The surface this antibody Fv covers has two parts: a helical face and the neighbouring strands, where acidic side chains lie among hydrophobic ones. It belongs to a DUF503 domain-containing protein from Chloroflexota.

The target sequence: MHIGVCRIMLHLPDSASLKDKRRVARSLSARIRNTFNVAVAEVADQELWQRLTLAVCCVSTDSAHANEMVSKVVVFIEESRQDLELLDYQTEIISGV

The starting VH and VL: VH: QVQLQESGPGLVKPSETLSLTCTVSGFSVNSYRWHWVRQAPGKGLEWLGVIAGNIFERYNTPFTSRLTISVDTSKNQFSLKLSSVTAADTAVYYCARMRLLYLDHWGQGTLVTVSS VL: EIVLTQSPDFQSVTPKEKVTITCRASQSIYILFHWYQQKPDQSPKLLIKHASELDSGIPSRFSGSGSGTDFTLTINSLEAEDAATYYCQQLYSKPFTFGQGTKLEIK

The predicted pose of the binder on its target:
Amino acid sequence: MHIGVCRIMLHLPDSASLKDKRRVARSLSARIRNTFNVAVAEVADQELWQRLTLAVCCVSTDSAHANEMVSKVVVFIEESRQDLELLDYQTEIISGV
Amino acid sequence: QVQLQESGPGLVKPSETLSLTCTVSGFSVNSYRWHWVRQAPGKGLEWLGVIAGNIFERYNTPFTSRLTISVDTSKNQFSLKLSSVTAADTAVYYCARMRLLYLDHWGQGTLVTVSS
Amino acid sequence: EIVLTQSPDFQSVTPKEKVTITCRASQSIYILFHWYQQKPDQSPKLLIKHASELDSGIPSRFSGSGSGTDFTLTINSLEAEDAATYYCQQLYSKPFTFGQGTKLEIK
């Protein structure tokens, strides 16, 4: 059993309030969950208006599949970027679960 | 059409700071991720670091104490400063754009020689 | 740190022959893996992205395959202009790394 995890750091240059950020965060999280079989949560920078740090994770019996799933989310975010910029991504596969 | 052009002095004295600039045409330097890569004469490619959104940078481990990458939004440029240089820092320096997790455009490179 | 090991380091080849270059990653990197061609005194040129997708303008005699740890660049029917050094690269995890390079020469 493997867990794929990716921490994704985004910049929201057009966000003018926490309300604006949370609207973007909810919309993006919903699109990710509708497209991929992953869990999504905001995990850092919660008080910053222009920074959104998400974690996505999935489980698989195949570590290559777990890696594929989380990596595809990163590509999806960059393909759909209209109001955000990808700053960083960091992937980890946790095995022996 | 994206074009990248490196510029800066070709000769730097040991212990001084190497400073290079990459001028970006076709897109805003505040979009995408921007990399520096170098190649010592006759050697392979070495990744130096990346900057994104003019607010996030990461450096290759051997360079964390000497390397600074920054953005000048008004000139649409990003820059490299490498302090305390030695002859081992003699290389061709390239700037590159990362899009969709690959480097799709490279500058033509600039040779920097570290010599007395 | 992810090490990319290319094989061979050097190969002398006859035109029109098939050439295979391999690159092995020290851990799984999915397809966040790319091939570059560098001719003498030129900057690297993106050849194949995401392990198997040819970049625009690259001749169809080039192909790439692999996912995970083992990747292959193939040149079907080598041409004289393909004499160059080929590098693999991973953009999966920082620090980003390149293979040591494979130099192809024409006999």
């Amino acid at each position: 059993m493997h867990i794929g995890v990716c921490r994704i750091m985004l910049h929201l240059p057009d966000s003018a309030s926490l309300k604006d950020k949370r609207r973007v965060a909810r919309s993006l999280s919903a699109r990710i969950r509708n497209t991929f079989n992953v869990a999504v949560a905001e995990v850092a920078d919660q008080e910053l208006w222009q920074r959104l740090t998400l974690a996505v994770c999935c489980v698989s019996t195949d570590s290559a599949h777990a890696n594929e799933m989380v990596s595809k989310v990163v590509v999806f975010i960059e393909e759909s970027r209209q109001d955000l910029e990808l700053l960083d991504y960091q992937t980890e596969i946790i095995s022996g679960v | 059409q994206v074009q990248l052009q490196e510029s800066g002095p070709g000769l730097v004295k040991p212990s001084e700071t190497l400073s290079l600039t990459c001028t970006v045409s076709g897109f805003s330097v505040n979009s995408y991720r921007w990399h520096w890569v170098r190649q010592a004469p006759g050697k392979g490619l070495e990744w130096l670091g990346v900057i994104a959104g003019n607010i996030f940078e990461r450096y290759n481990t051997p360079f964390t104490s000497r390397l600074t990458i920054s953005v000048d939004t008004s000139k649409n440029q990003f820059s490299l400063k490498l302090s305390s240089v030695t002859a081992a820092d003699t290389a061709v320096y390239y700037c590159a754009r990362m899009r969709l997790l690959y480097l799709d455009h490279w500058g033509q490179g600039t040779l920097v020689t570290v010599s007395s | 740190e992810i090490v990319l090991t290319q094989s061979p380091d050097f190969q002398s080849v006859t035109p029109k022959e098939k050439v295979t270059i391999t690159c092995r990653a020290s851990q799984s990197i999915y397809i966040l893996f790319h091939w570059y061609q560098q001719k003498p005194d030129q900057s690297p040129k993106l050849l194949i992205k995401h392990a198997s997708e040819l970049d625009s303008g690259i001749p169809s005699r080039f192909s790439g395959s692999g996912s995970g740890t083992d990747f292959t660049l193939t040149i079907n029917s080598l041409e004289a202009e393909d004499a160059a050094t080929y590098y693999c690269q991973q953009l999966y995890s920082k620090p980003f790394t390149f293979g040591q390079g494979t130099k192809l020469e024409i006999k």

Every structure and effect on binding here is computed, so treat each as a plausible guess that has not been measured. Numbering runs sequentially along each chain. Binder residues carry VH or VL, and all others are the target's. Each step mutates the parent sequence, meaning the best design so far.

Assume VH Y32N/I55D/F56Y is introduced. Is binding predicted to drop? No, it is predicted to stay level, and the parent sequence stands. VH Asn32 keeps the backbone hydrogen bond to Glu85 but leaves Arg81, and VH Asp55 gives up the isoleucine's packing against His11 and Leu87. VH Tyr56 loses Met9 but adds a hydrogen bond to Asp88, which may offset the lost packing.

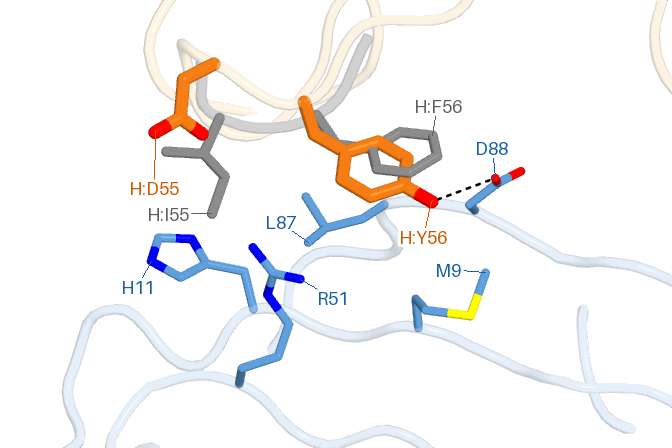
VH F56Y/I55D near target Met9, His11, Leu87 and Asp88, with old side chains gray, new ones orange and target residues blue. In every panel, a dashed line is a polar contact in that particular model; the text goes by what most predictions agree on, which may be fewer bonds.

Is VH S31A/Y32L/G53Y an improvement over the parent sequence? No, it is predicted to be far worse. In the parent sequence, VH Ser31 and VH Tyr32 both hydrogen-bond to Glu85, while VH Gly53 just grazes His11 and Leu87. A tyrosine may not fit where that glycine sits, but the variant cannot be placed reliably, so the cause stays uncertain.

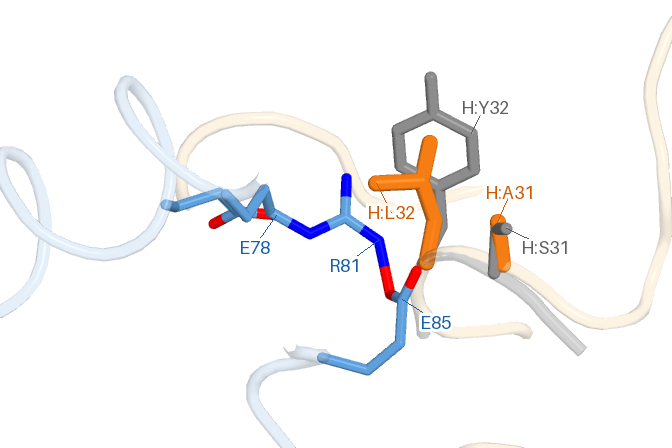
VH S31A/Y32L laid onto the parent sequence's pose, near target Glu78, Arg81 and Glu85.

Would VH R33A/G53L with VL S28Y count as affinity maturation? No, predicted affinity erodes sharply, and no trustworthy arrangement emerges. Alanine cannot reproduce the salt bridge from VH Arg33 to Glu78, or its hydrogen bond to the Leu86 backbone. That loss is a plausible cause, though VH Gly53 again gains bulk, as does VL Ser28 near Asn67.

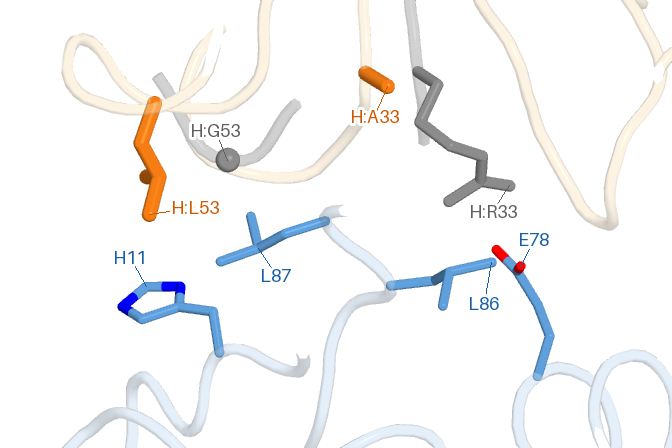
VH R33A/G53L with target His11, Glu78, Leu86 and Leu87.

Is VH R33E/A52D with VL Y92R deleterious to binding? Yes, severely so in the prediction, which leaves the binder's position unresolved. The old contacts suggest why: VH Glu33 would face the like-charged Glu78, VH Asp52 would put a charge against Leu87, and VL Arg92 replaces a ring resting on Asn67 and Thr91.

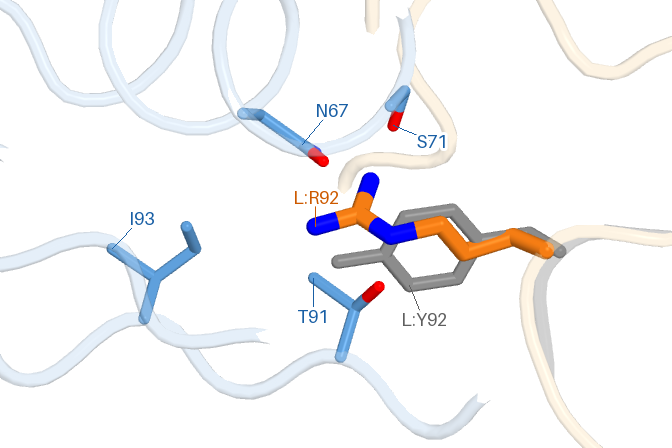
VL Y92R laid onto the parent sequence's pose, near target Asn67, Ser71 and Thr91.

Would you expect VH Y32H/L101T with VL Y30G to help the binder engage? Predicted engagement seems unaffected, so the parent sequence stays. In CDR-H3, VH Thr101 keeps Tyr89 but loses the leucine's contact with Val74 and Val75. VH His32 only brushes Glu85, and VL Gly30 gives up the tyrosine's packing along the helix. Perhaps in compensation, VL Ser28 settles against Ala64 and Asn67, and VL Ile31 gains a backbone hydrogen bond to Ser71.

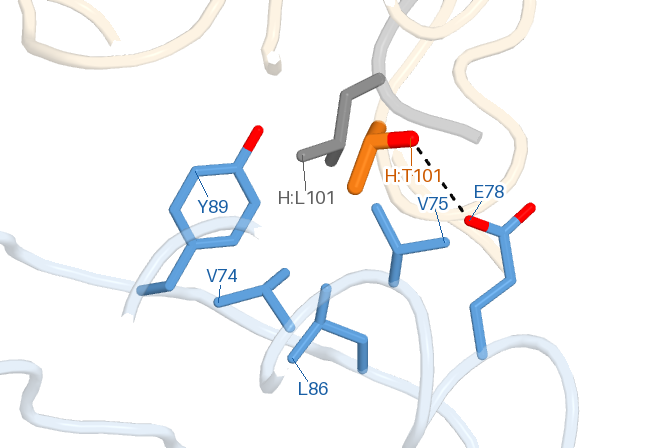
VH L101T among target Val74, Val75, Glu78 and Tyr89.

Suppose VH A52I and VL L91V come in together. Is binding predicted to drop? No, it is predicted to rise, and both mutations enter the parent sequence. VH Ile52 meets Leu87 as alanine did, presumably with more hydrophobic surface, and VL Val91 preserves the backbone hydrogen bond to Tyr89. VH Arg58 gains a salt bridge to Asp88, while CDR-H1 loses its hydrogen bonds to Glu85. Neither mutation can be credited alone.

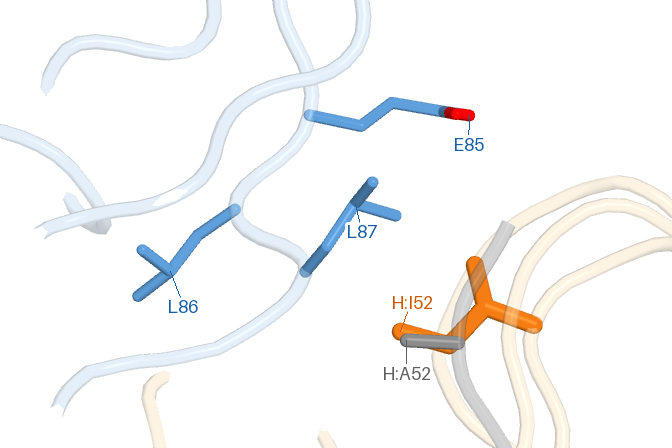
VH A52I beside target Glu85, Leu86 and Leu87.

Does VH R33K/N54D with VL Y92L improve on this new parent sequence? No, it is a predicted setback. VH Lys33 holds the salt bridge to Glu78 but drops the bond to the Leu86 backbone, and VH position 54 makes no lasting contact either way. VL Leu92 loses the tyrosine's hydrogen bond to Asn67 and only skims Asn67 and Thr91, suggesting that a broad ring suits this patch better.

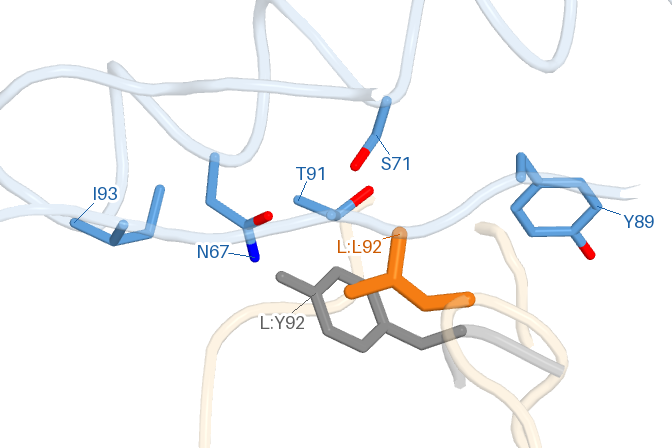
VL Y92L near target Asn67, Ser71, Tyr89 and Thr91.

Would VH I55R/L100G with VL Y92F mature affinity? No, computed affinity falls. VH Arg55 stays on Leu87 but leaves His11 and brings its positive charge close to Arg51. VH Gly100 loses the leucine's hold on Glu78 and Glu79, and the salt bridge from VH Arg33 to Glu78 disappears too. VL Phe92 still lies against Asn67 and Thr91, so the trouble more likely lies in VH.

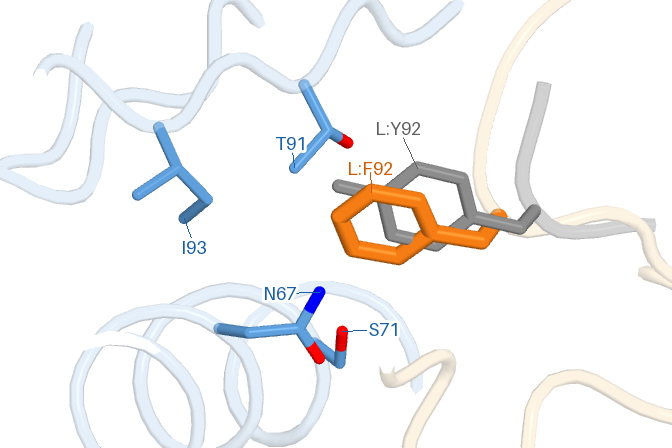
VL Y92F near target Asn67, Ser71 and Thr91.

Is VH L101V with VL V91F/Y92Q deleterious? Yes, the predicted loss is large. VH Val101 retains Tyr89 but no longer reaches Glu78. VL Phe91 keeps the backbone bond to Tyr89, and VL Gln92 trades the tyrosine's contacts for hydrogen bonds to Ser71 and Thr91. Polar bonds may be a poor substitute for ring packing here, although the contacts hardly explain so large a fall.

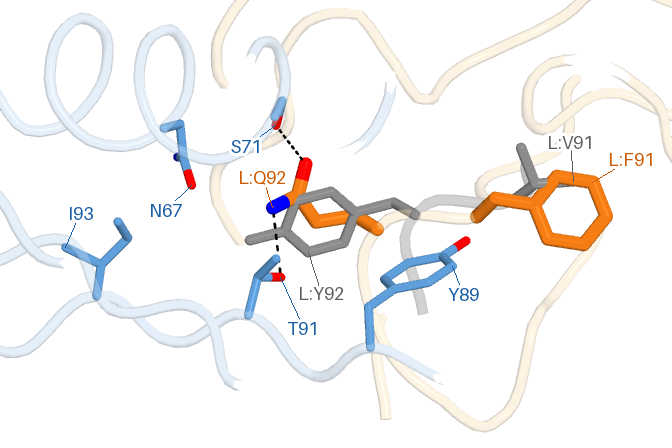
VL V91F/Y92Q with target Asn67, Ser71, Tyr89 and Thr91.

Would you expect VH R33K with VL Y30G/Y92F to help? Yes, it is predicted to help, and all three mutations are carried forward. This time VH Lys33 holds both Glu78 and the Leu86 backbone. VL Phe92 gives up the hydrogen bond to Asn67 but lies across Asn67, Ser71 and Thr91. VL Gly30 sheds the tyrosine's packing on Glu68, Ser71 and Lys72, while VL Ser28 reaches Ala64 and VH Leu101 regains Val74 and Val75. Removing that bulky ring may let the binder sit more snugly on the helix.

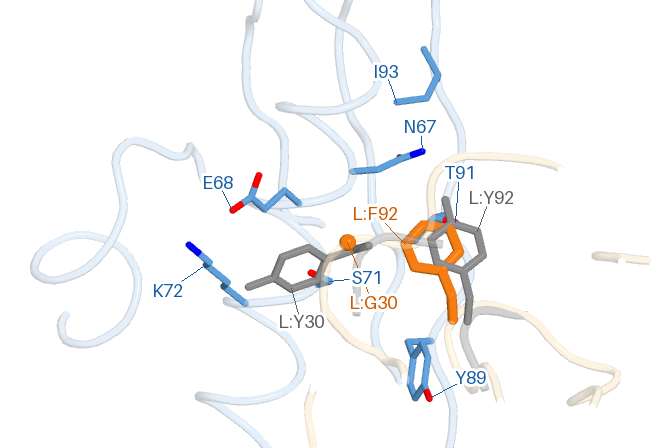
VL Y30G/Y92F with target Asn67, Glu68, Ser71, Lys72 and Thr91.

Assume VH N54D/I55R/L100G is now introduced. Is binding predicted to weaken? No, it is predicted to strengthen, and this becomes the parent sequence. Where isoleucine lay against His11 and Leu87, VH Arg55 forms a salt bridge with Glu85, a hydrogen bond to His11 and a backbone hydrogen bond with Arg51. VH Gly100 swaps packing on Glu78 and Glu79 for a backbone bond to Glu78. Two of these mutations fared poorly earlier, so context appears to matter. VH Asp54 has no stable target contact, but it or the altered parent sequence may help position the arginine.

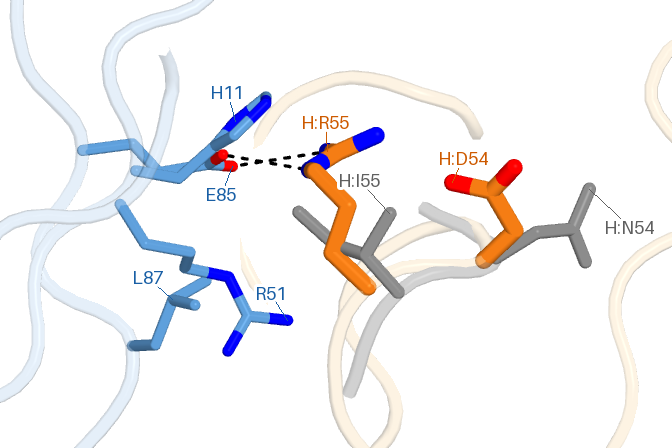
VH N54D/I55R near target His11, Arg51, Glu85 and Leu87.

Is VH I52L with VL S28Y/V91L an improvement? No, predicted binding slips back. VH Leu52 only grazes Leu87, which suggests that the isoleucine's shape matters as well as its hydrophobicity. VL Tyr28 packs against Ala64 and Asn67 but loses the backbone bond to Asn67, while VL Leu91 keeps its own to Tyr89. VH Lys33 also shifts toward Leu87, abandoning its salt bridge to Glu78.

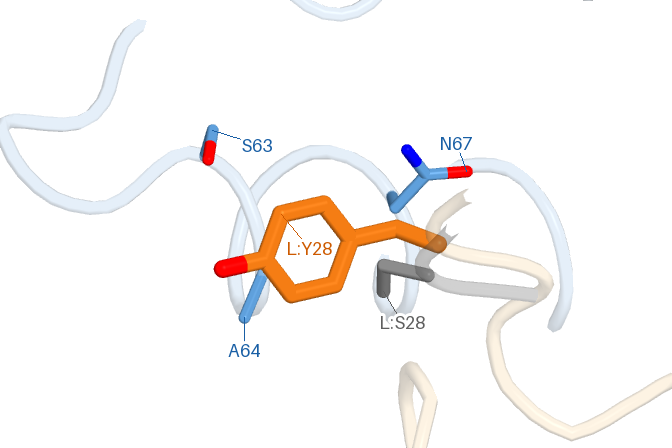
VL S28Y beside target Ser63, Ala64 and Asn67.

Would VH R58L with VL H50P/V91Y be affinity-maturing? No, it erodes modelled affinity badly. VH Leu58 cannot replace the arginine's salt bridge to Asp88, and VL Pro50 loses the histidine's contact with Val75. VL Tyr91 retains the backbone bond to Tyr89, but VH Gly100 loses its bond to Glu78. New packing elsewhere in VL apparently cannot cover these losses.

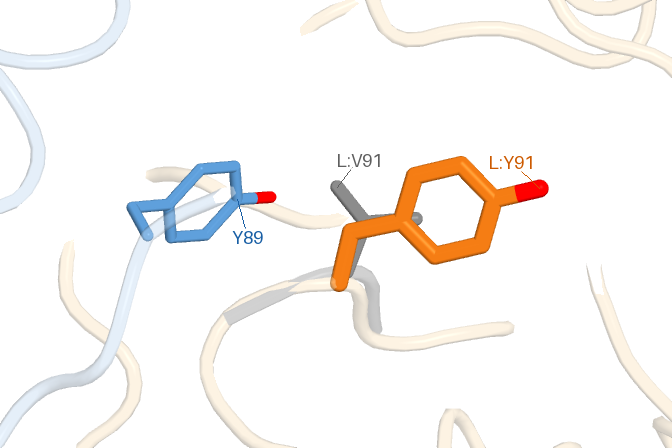
VL V91Y beside target Tyr89.

Is VH R55L with VL V91I/F92M harmful to binding? Yes, it is predicted to be. VH Leu55 rests on His11 and Leu87 but has no way to pair with Glu85, and the arginine's hydrogen bonds go too. VL Met92 keeps Asn67 and Thr91 but loses Ser71, while VL Ile91 still bonds to Tyr89. The lost polar network is a likely contributor, along with a broken bond from VH Gly100 to Glu78.

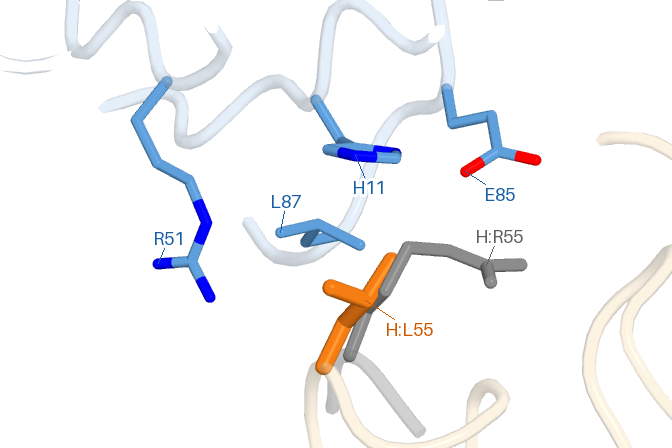
VH R55L near target His11, Arg51, Glu85 and Leu87.

Should VH K33V/R55N with VL K94N help the binder engage? No, it is expected to hinder engagement greatly. Three positive side chains become neutral, and their salt bridges vanish: VH position 33 with Glu78, VH position 55 with Glu85, and VL position 94 with Asp88. None of the replacements makes a firm contact. Charge pairing looks important, though this step cannot say which pair matters most.

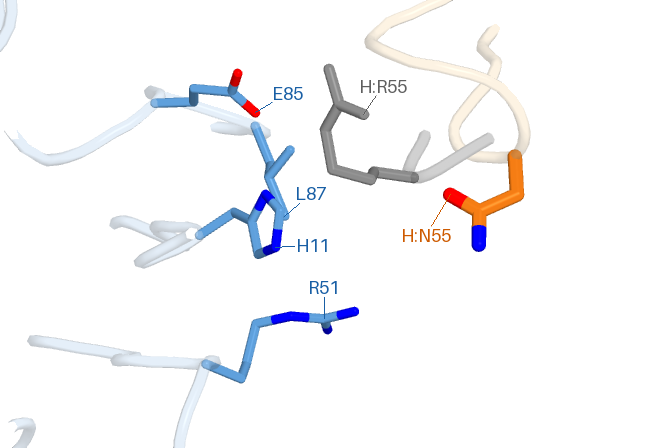
VH R55N near target His11, Arg51, Glu85 and Leu87.

Suppose VH I52Y/R55Q and VL S28T are introduced. Is binding predicted to drop? Yes, it is. VH Tyr52 keeps Leu87 and adds a hydrogen bond to His11, and VH Gln55 bonds to Arg51 but lacks the salt bridge to Glu85. VL Thr28 behaves like the serine. VH Lys33 switches from Glu78 to Glu85, and VH Gly100 also releases Glu78, which may outweigh the new bonds. VL Glu53 now sits near the like-charged Glu79 as well.

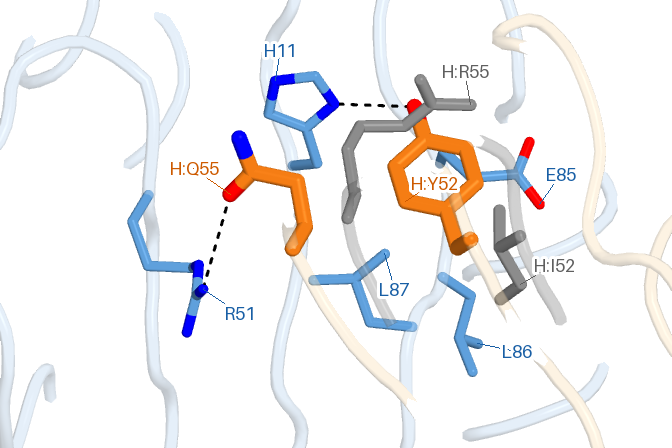
VH I52Y/R55Q with target His11, Arg51, Glu85 and Leu87.

Is VH I52K/R55K with VL S28Y better than the parent sequence? No, it is predicted to be much worse. VH Lys52 exchanges packing on Leu87 for a salt bridge to Glu85, VH Lys55 merely rests against His11, and VH Lys33 loses Glu78. VL Tyr28 adds packing on Asn67, and its neighbours gain backbone bonds there. Extra positive charge seems of little use when the existing pairings are lost.

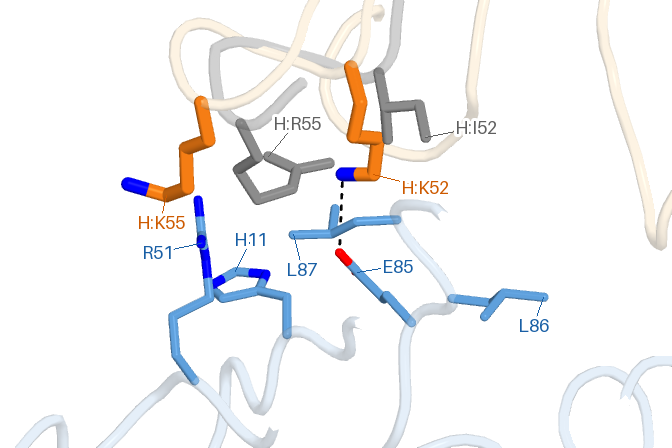
VH I52K/R55K with target His11, Arg51, Glu85 and Leu87.

The best design overall carries VH R33K/A52I/N54D/I55R/L100G and VL Y30G/L91V/Y92F. It is predicted to bind far better than the start, with a confidently modelled interface.

Its sequence: VH: QVQLQESGPGLVKPSETLSLTCTVSGFSVNSYKWHWVRQAPGKGLEWLGVIIGDRFERYNTPFTSRLTISVDTSKNQFSLKLSSVTAADTAVYYCARMRGLYLDHWGQGTLVTVSS VL: EIVLTQSPDFQSVTPKEKVTITCRASQSIGILFHWYQQKPDQSPKLLIKHASELDSGIPSRFSGSGSGTDFTLTINSLEAEDAATYYCQQVFSKPFTFGQGTKLEIK

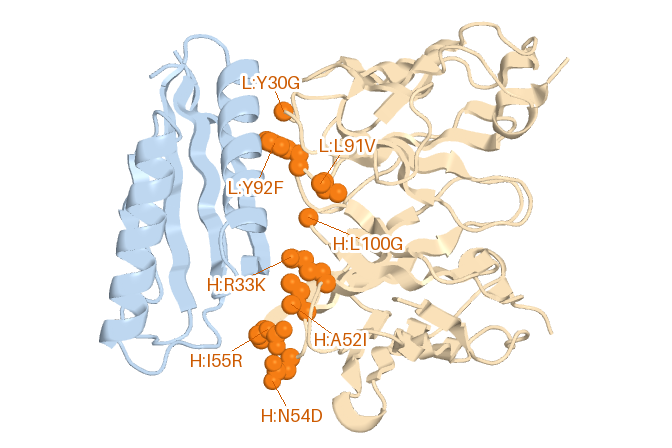
The final complex, with the target pale blue, the binder pale orange and side chains that differ from the start as orange spheres.

So what does this target want from a binder? The predictions favor a well-placed positive side chain for each of its key acids: lysine or arginine at VH 33 for Glu78, arginine at VH 55 for Glu85 when its surroundings allow, and VH Arg58 and VL Lys94 for Asp88. Between these, they favor hydrophobic packing, with VH Ile52 and VH Phe56 on Leu87, VH Leu101 on Val74, Val75 and Tyr89, and an aromatic ring at VL 92 across Asn67 and Thr91. Small residues do well at VH 100 and VL 91, where the bonds involve backbone, and glycine is accepted at VL 30.

The predictions disfavor variants that break the salt bridge to Glu78, neutralize the basic residues, put a charge at VH 52, add bulk at VH 53 or VL 91, or remove the ring at VL 92. Since the mutations always arrive in groups, each preference is an inference from the combinations tried.